The target is a HAD-IB family hydrolase, or possibly one domain of it, from a Candidatus Parcubacteria bacterium. The site is a largely hydrophobic helical surface bordered by polar and charged loops.

Target sequence: MKIAAFFDVDNVLVAGQTQQLMIFHFFRKRKIKFEKIPLLLRISLWFLLYKIGVVSEGFGLMEEGYKLVKGLRVQEFNDLLYNFFKSEVKPRIYPQALEKINFHKKQGHEIVLVSKSNKNLVDIIKNYLQLSFSIATELEVENEILTGKIKGDIIHGEKKLEAIKKLVPEKEWNLKESYAYGDHYSDLPLLRAVKHACVVNPDRKLKKEAEKNGWPIFYWQLKT

The starting design is a three-helix minibinder of 63 residues: LADILEDLFEVSMAMDAFERFGDDPAVRSRFERAAERFLRRLRERGYPRLADIIEAYFERYMQ

Predicted complex (target, then binder):
């Protein structure tokens, strides 16, 4: 049985939301066609309205967002993501996250990224940090061309734990001895399933739950 | 439209920081300025009712 350390990416490993950063990056680089700007506005406005509580959670707009990459060859998409990673993601990796990753490496733990972000980007981060595995939202591909659709589930909330549990028999992970790092109350299913629930820069709901359960709370910053 | 989108991205990022570090006056001030600019752009572009709704939610969010 193996001990794993499950890290969320957005607001845990990386300061910010990688999907928003990605959209804004390509918009500023003029990589998004002018006729697609109304779609970007709808997606971005929905996200704001969701954050302030006007609308409930809905994943249909996440799927609409991936239509922006319809027709790209996978290698072309990965090249664009690598440039995005270097300019926007790499500088936003928390130094304190790197310290925890190094601790887990020294302990011989399997380090696993678990993210709603697309697996192409998450795998760039995984490879850069030389991590063991990733569980992330997969994009549908036909003949090496992105179809603009999601393959399977969005890896969010309960779907994170479900995806981990499906891999337990093959990976031999011992969740009862494992670690998980989360920032948002939607991470509660995973945090409750591990021995060492670790909370990073939490939202208000997760902070209250962490205090109730005695879970350690970390406040990470890009400049320490 | 592109200018609204840029303002919307800035307010979204400022909200993330405010939600987690809102006790810092600089973080709070950044969110207030970003929100004011975004709401002004919405009103200038003919969406005053939407701007009023969002402004009320921003005010509650900042409590």

Every structure and outcome here is computed, and none has been confirmed by experiment. Swaps always refer to the binder, and each variant is built on the incumbent, the best design so far.

## Variant 1

With p.Val11Leu and p.Phe18Gln, both in helix 1, the binder is predicted to associate about as readily as the incumbent. Leu11 rests on target Leu48 just as valine does, while Gln18 gives up only a faint touch on target Arg204. The interface changes little, and neither swap is kept.

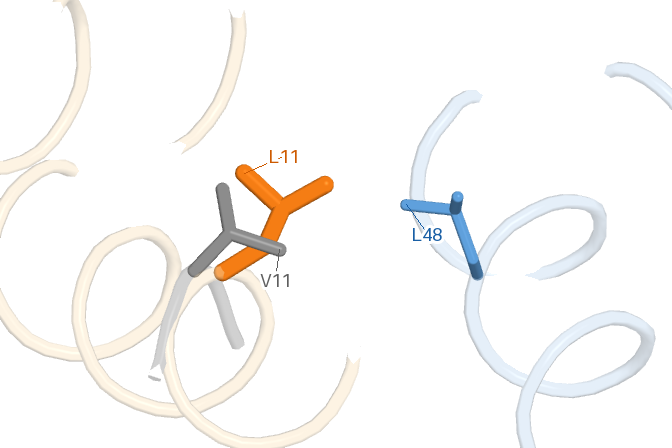
p.Val11Leu beside target Leu48, with the old side chain gray, the new one orange and target residues blue, as in all the close-ups. Each close-up shows one of several predicted models, with close polar atoms joined by dashes; the text counts only contacts that most of the models share.

## Variant 2

After p.Leu5Val in helix 1 and p.Tyr61Val in helix 3, predicted affinity is roughly retained. Val5 still reaches target Phe27, Leu40 and Leu41, so a smaller aliphatic group seems adequate here. Tyr61 only grazes target Lys51 and Arg204, leaving valine little to lose. The incumbent stays.

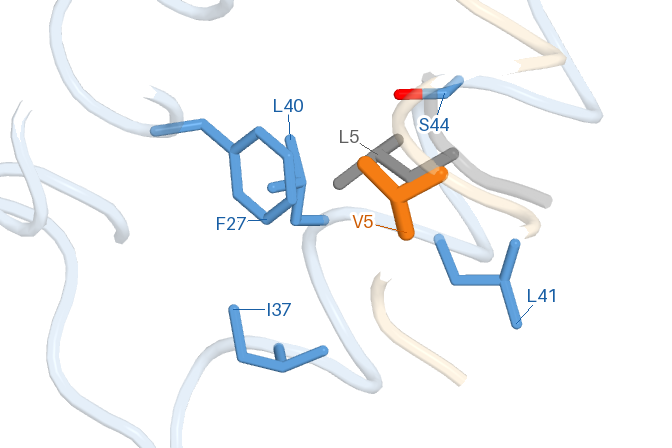
p.Leu5Val among target Phe27, Leu40 and Leu41.

## Variant 3

The variant with p.Phe9Ser in helix 1 and p.Phe58Tyr in helix 3 is a weaker predicted binder than the incumbent, and is dropped. It cannot be placed reliably on the target. In the incumbent, Phe9 lies against target Ile23 and Phe24, and Phe58 against Leu48 and Ile52. Losing a ring or adding a hydroxyl could each disturb such greasy contacts.

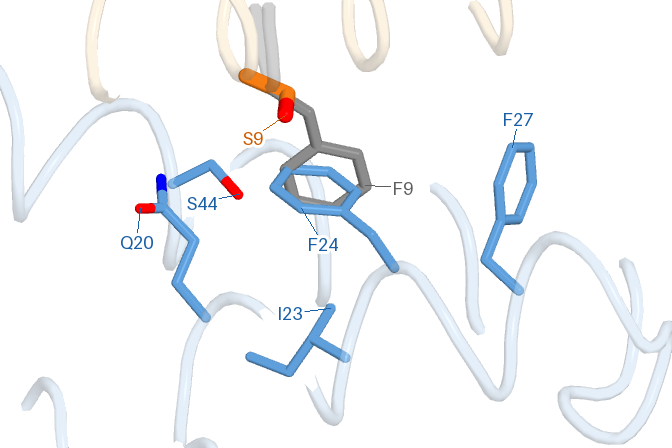
p.Phe9Ser with target Ile23, Phe24 and Phe27.

## Variant 4

Pitting p.Tyr57Leu and p.Tyr61Phe against the incumbent gives a predicted tie. In helix 3, Leu57 keeps the tyrosine's contacts with target Ile52 and Val54, and Phe61 settles onto Ile52. Elsewhere, binder Val11 and Phe38 lose target Leu48, and binder Ile54 loses Leu49. Gains and losses may cancel, and the pair is not adopted.

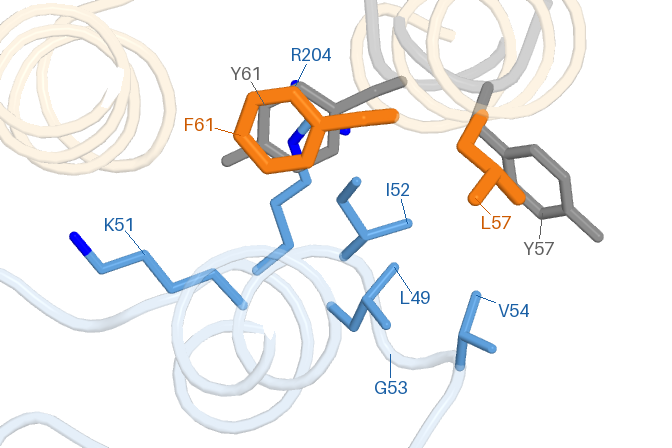
p.Tyr57Leu and p.Tyr61Phe around target Lys51, Ile52 and Val54.

## Variant 5

Combining p.Ile4Met and p.Met15Ala in helix 1 is a probable improvement in the model. Met4 keeps the contact with target Leu41. Ala15 surrenders methionine's hold on target Leu48 and Ile52 and only brushes Lys51. However, binder Asp16 now leans on target Lys51, Tyr57 on Gly53, and Tyr61 on Ile52. Removing bulk may let these neighbours sit closer, though neither swap is tested alone. This becomes the incumbent.

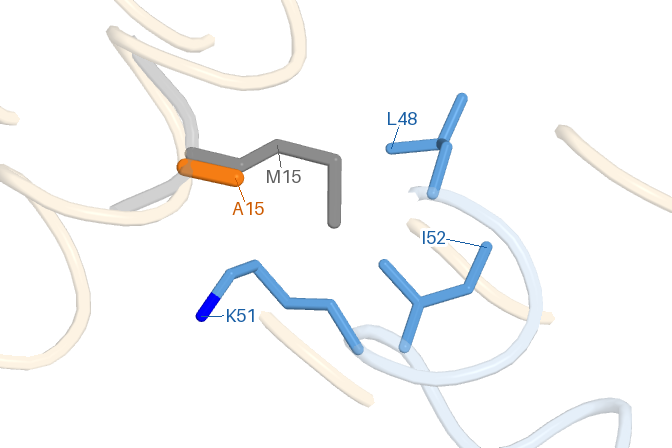
p.Met15Ala facing target Leu48, Lys51 and Ile52.

## Variant 6

Following p.Leu8Ile and p.Glu19Asp in helix 1, predicted affinity increases. Ile8 stays against target Ser44 and Leu45, trading Leu48 for Leu41. Asp19 retains glutamate's salt bridge and backbone hydrogen bond to target Arg204 and adds a bridge to Lys51, despite remaining near the like-charged Asp203. Binder Asp16 also gains a hydrogen bond to target Asn11. The shorter acid may suit this charged edge, but credit is shared and both swaps carry forward.

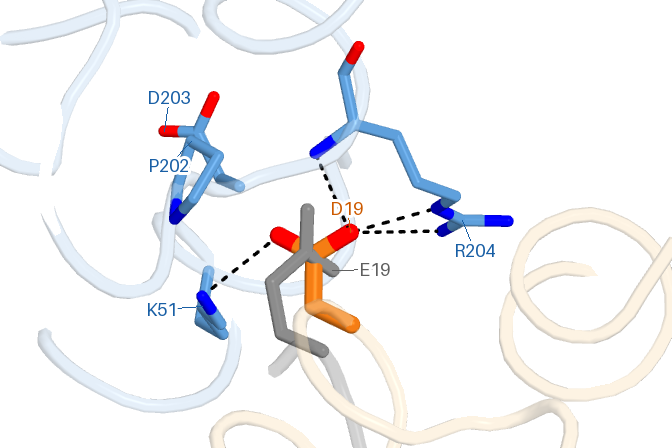
p.Glu19Asp among target Lys51, Asp203 and Arg204.

## Variant 7

With p.Leu5Ile alone, the binder is expected to associate more readily than the incumbent. This helix 1 residue meets target Phe27, Leu40 and Leu41 both before and after, so its own partners do not explain the gain. Binder Phe9 newly reaches target Leu40 and Ala15 closes on Lys51, suggesting that the different branching subtly reseats the helix. Ile5 is kept.

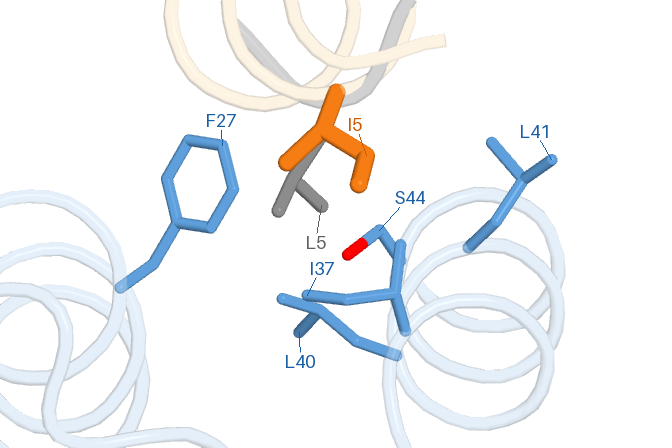
p.Leu5Ile with target Phe27, Leu40 and Leu41.

## Variant 8

After p.Leu1Met at the N-terminus, plus p.Ile8Gln and p.Ser12Thr in helix 1, computed affinity is about unchanged. Met1 firms up a marginal contact with target Leu41, and Thr12 adds Leu48 to serine's contact with Phe47. Gln8 leaves target Leu48 but hydrogen-bonds to Ser44 and the Leu41 backbone, perhaps partly paying for a polar group in greasy surroundings. The incumbent stands.

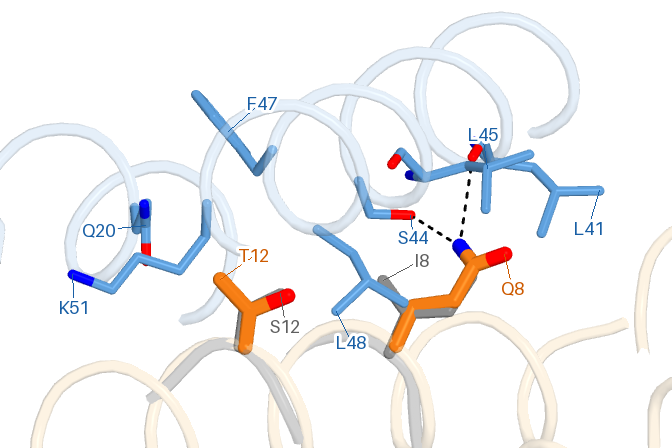
p.Ile8Gln and p.Ser12Thr along target Leu41, Ser44, Phe47 and Leu48.

## Variant 9

Set against the incumbent, the helix 1 pair p.Ile5Val and p.Ile8Arg makes a far weaker predicted binder, and is discarded. Val5 keeps isoleucine's partners. Arg8 loses target Leu48 and lies against Leu41, Ser44 and Leu45, with a hydrogen bond to the Leu41 backbone but no salt bridge. Since Val5 was tolerated in variant 2, an unpaired charge among leucines is the likelier cause.

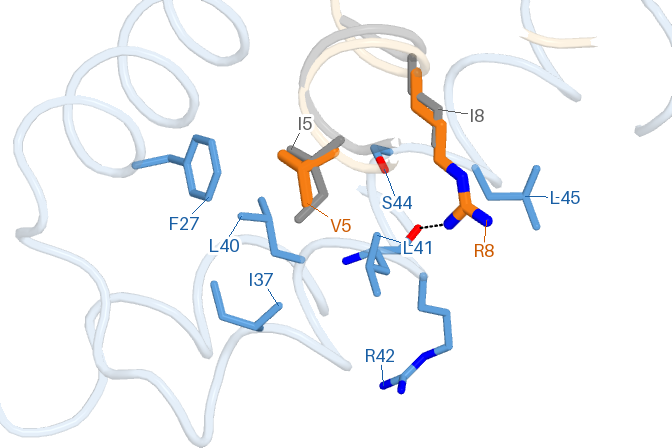
p.Ile8Arg and p.Ile5Val near target Phe27, Leu41, Ser44 and Leu45.

## Variant 10

For p.Ala2Glu, p.Met13Phe and p.Ala17Asp, all in helix 1, the predicted advantage goes to the variant. Glu2 stays on target Phe27 and adds a salt bridge to Arg30. Where Met13 skims target Gln20 and Leu21, Phe13 presses against both and reaches Phe24. Position 17 has no lasting target contact either way. The new ion pair and aromatic packing are plausible contributors, and all three swaps join the incumbent.

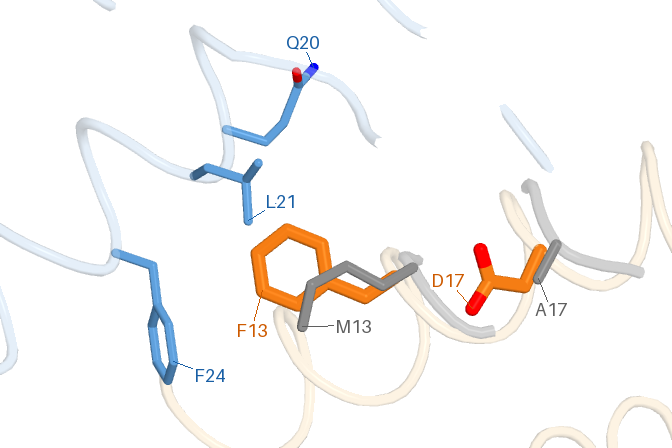
p.Met13Phe and p.Ala17Asp with target Gln20, Leu21 and Phe24.

## Variant 11

Together, p.Glu6Leu in helix 1 and p.Phe58His in helix 3 are a probable impairment in the model. Leu6 adds target Phe24 to the existing Phe27 contact, but His58 loses Leu48 and scarcely reaches Ile52. As in variant 3, a more polar ring at 58 accompanies a decline, hinting that this patch prefers phenylalanine. Neither swap is kept.

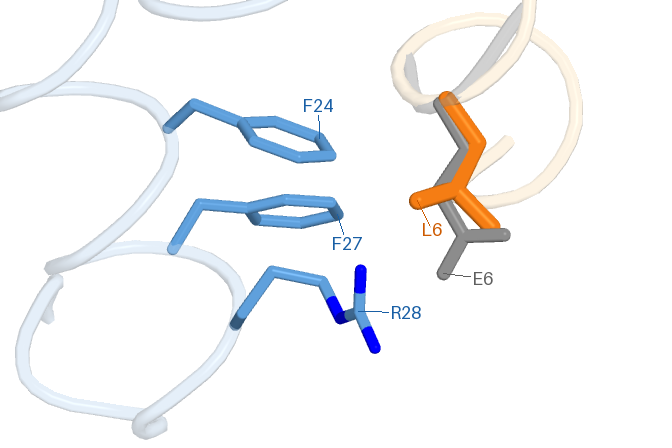
p.Glu6Leu beside target Phe24, Phe27 and Arg28.

## Variant 12

With p.Leu1Met and p.Ser12Thr, predicted affinity rises relative to the incumbent, and both carry forward. At the N-terminus, flexible Met1 keeps target Ile37 and Leu41 and extends to Pro38. Thr12, like serine, sits against target Phe47. The same swaps only tied when accompanied by Gln8, which suggests that glutamine carries a cost, although the background has also changed.

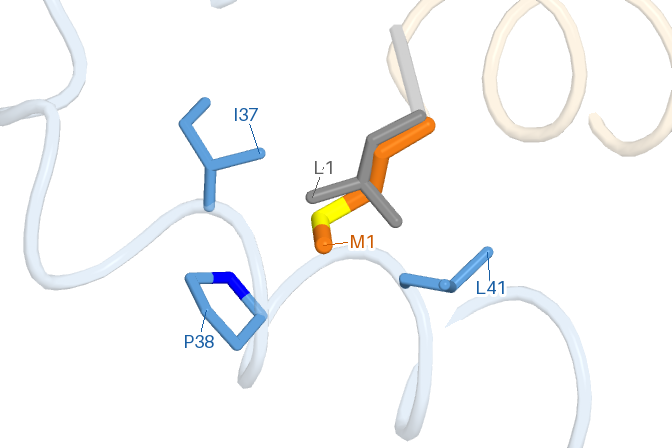
p.Leu1Met with target Ile37, Pro38 and Leu41.

## Variant 13

Carrying p.Phe9Arg and p.Asp19Glu in helix 1, the binder is predicted to associate far less readily. Phe9 nestles among target Gln20, Ile23, Phe24, Leu40 and Ser44, whereas Arg9 keeps only Phe24 and approaches the like-charged Arg28. Glu19 preserves the bridge to target Lys51 but comes near Asp203. Emptying the Phe9 pocket is probably the larger problem, since earlier incumbents accommodated Glu19. The variant is dropped.

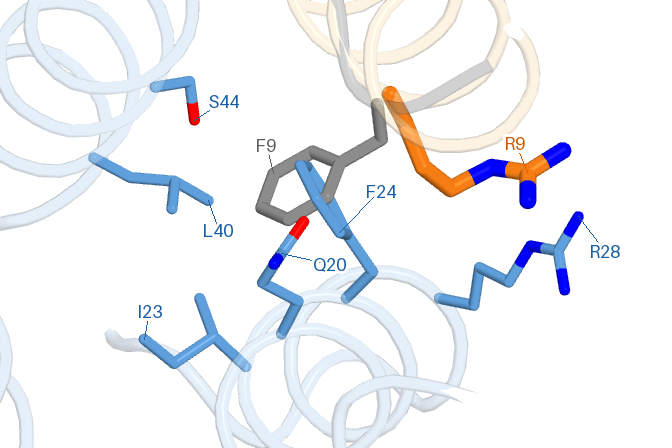
p.Phe9Arg among target Ile23, Phe24, Arg28 and Leu40.

## Variant 14

After the helix 1 reversions p.Glu2Ala and p.Phe13Met, computed affinity is diminished. Ala2 loses the bridge to target Arg30 and most of its contact with Phe27. Met13 loses target Phe24 and just brushes Gln20 and Leu21. Because Asp17 remains, this supports Glu2, Phe13 or both as the source of the gain in variant 10. The incumbent keeps them.

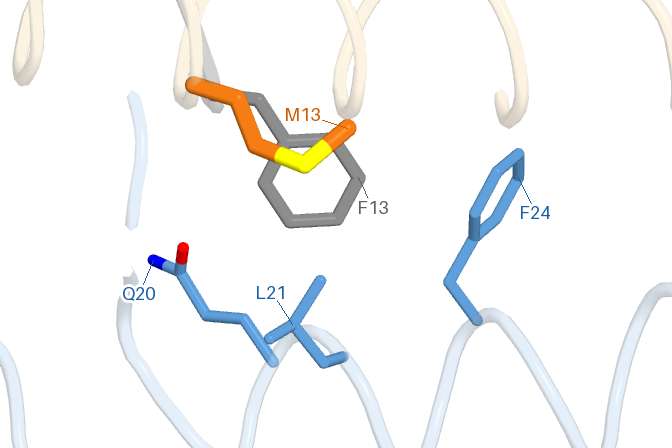
p.Phe13Met opposite target Gln20, Leu21 and Phe24.

## Variant 15

The variant with p.Glu6Lys and p.Arg20Gln in helix 1 is a weaker modelled binder and is set aside. Lys6 still touches target Phe27. Gln20, shorter and neutral, loses arginine's salt bridge to target Asp183 and most of its contact with Asn11 and Asn201. Binder Asp16 also loses hydrogen bonds to target Asn11 and Gln17. Arg20 may brace this polar network, though the charge reversal at 6 could contribute.

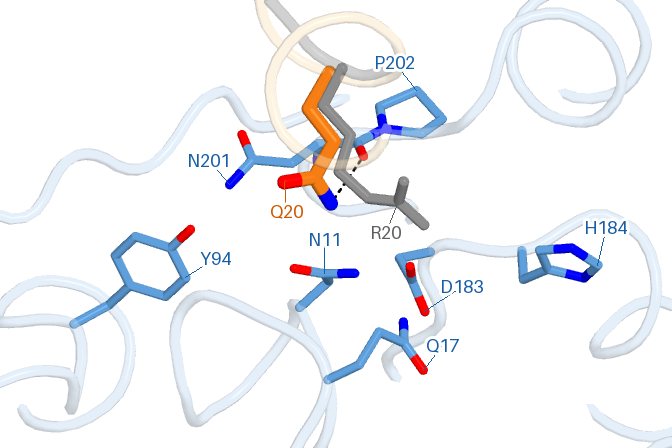
p.Arg20Gln near target Asn11, Gln17, Asp183 and Asn201.

## Variant 16

Against p.Ile5Thr, p.Ile8Gln and p.Phe9Asp, the incumbent holds a large predicted advantage and stays. No dependable binding arrangement emerges for the variant. These helix 1 positions normally cover the target's hydrophobic surface, including Phe24, Phe27, Leu40, Leu45 and Leu48. Making them all polar presumably removes much of the drive to bury it.

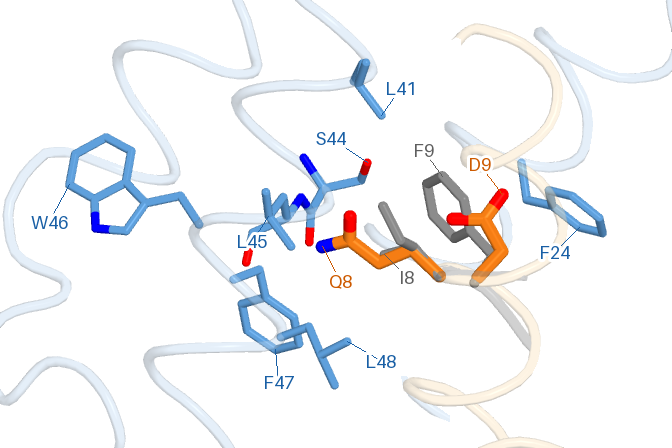
p.Ile8Gln and p.Phe9Asp, laid onto the earlier design's pose, with target Phe24, Ser44, Leu45 and Leu48.

## Variant 17

The helix 1 pair p.Ile8His and p.Val11Ile is a probable severe impairment in the model, and is not kept. Ile11 still meets target Leu48. His8 retains isoleucine's partners and even hydrogen-bonds to target Ser44 and the Leu45 backbone, so these contacts do not explain the drop. A rigid polar ring may fit poorly, since binder Met1 loses target Pro38 and binder Phe38 loses Leu45.

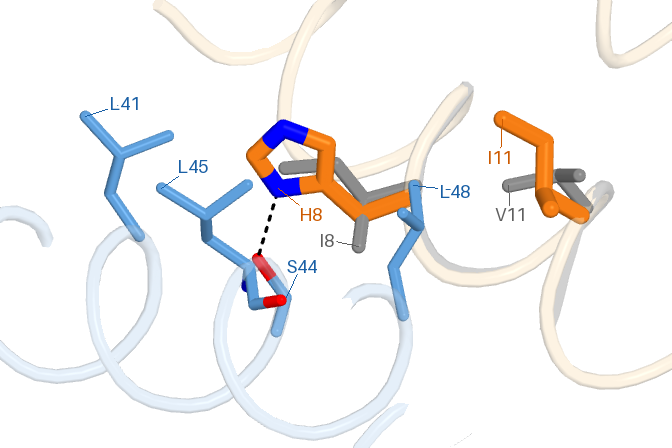
p.Ile8His and p.Val11Ile against target Ser44, Leu45 and Leu48.

## Variant 18

Following p.Tyr57His in helix 3, predicted affinity is essentially maintained. His57 covers target Ile52, Gly53 and Val54 as tyrosine does, adding a hydrogen bond to the Gly53 backbone without clear benefit. Together with Leu57 in variant 4, this suggests a tolerant position. Tyr57 stays.

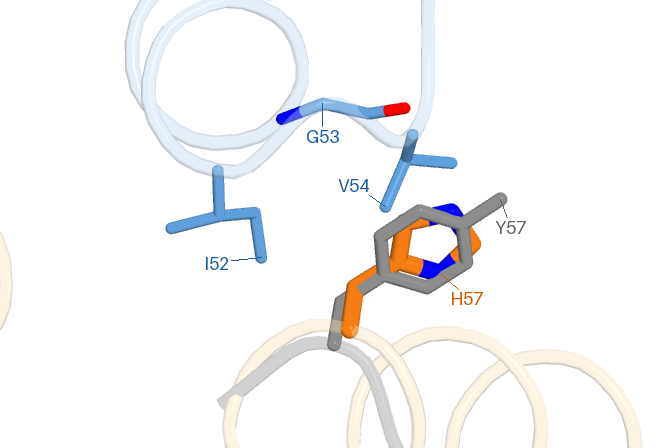
p.Tyr57His with target Ile52, Gly53 and Val54.

## What the target wants

The best design overall is variant 12, predicted to bind far better than the start and with a confidently modelled interface: MEDMIEDIFEVTFAADDFDRFGDDPAVRSRFERAAERFLRRLRERGYPRLADIIEAYFERYMQ

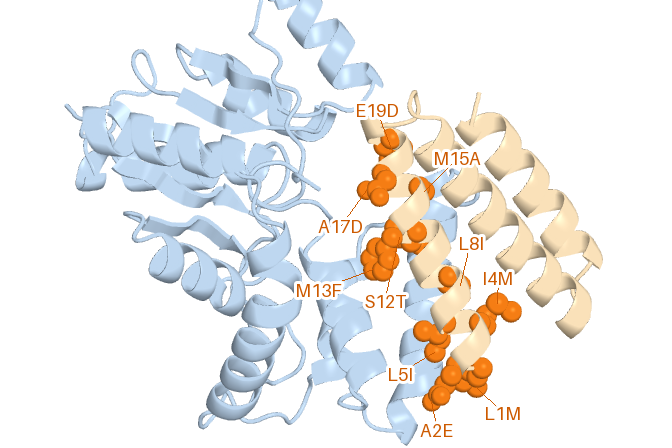
The whole final complex, with the target pale blue, the binder pale orange and side chains that differ from the start as orange spheres.

The predictions favor a hydrophobic face on helix 1. Binder Ile5 lies against target Phe27, Leu40 and Leu41, Ile8 against Ser44, Leu45 and Leu48, and Phe9 and Phe13 around Phe24. From helix 3, Phe58 covers target Leu48 and Ile52. Only Ile5 shows its benefit as a lone swap, so the other preferences are inferred from combinations.

Charges are favored at the ends of this face, where they find partners: binder Glu2 with target Arg30, Asp16 and Asp19 with Lys51, and Arg20 with Asp183. Methionine at binder positions 1 and 4, threonine at 12 and a small residue at 15 accompany predicted gains, while 18, 57 and 61 appear more forgiving.

The predictions argue against arginine or histidine at 8, polar or charged replacements for Phe9, more polar rings at 58, and giving up Arg20. Extra hydrogen bonds at position 8 appear to be no substitute for a well-fitting aliphatic side chain.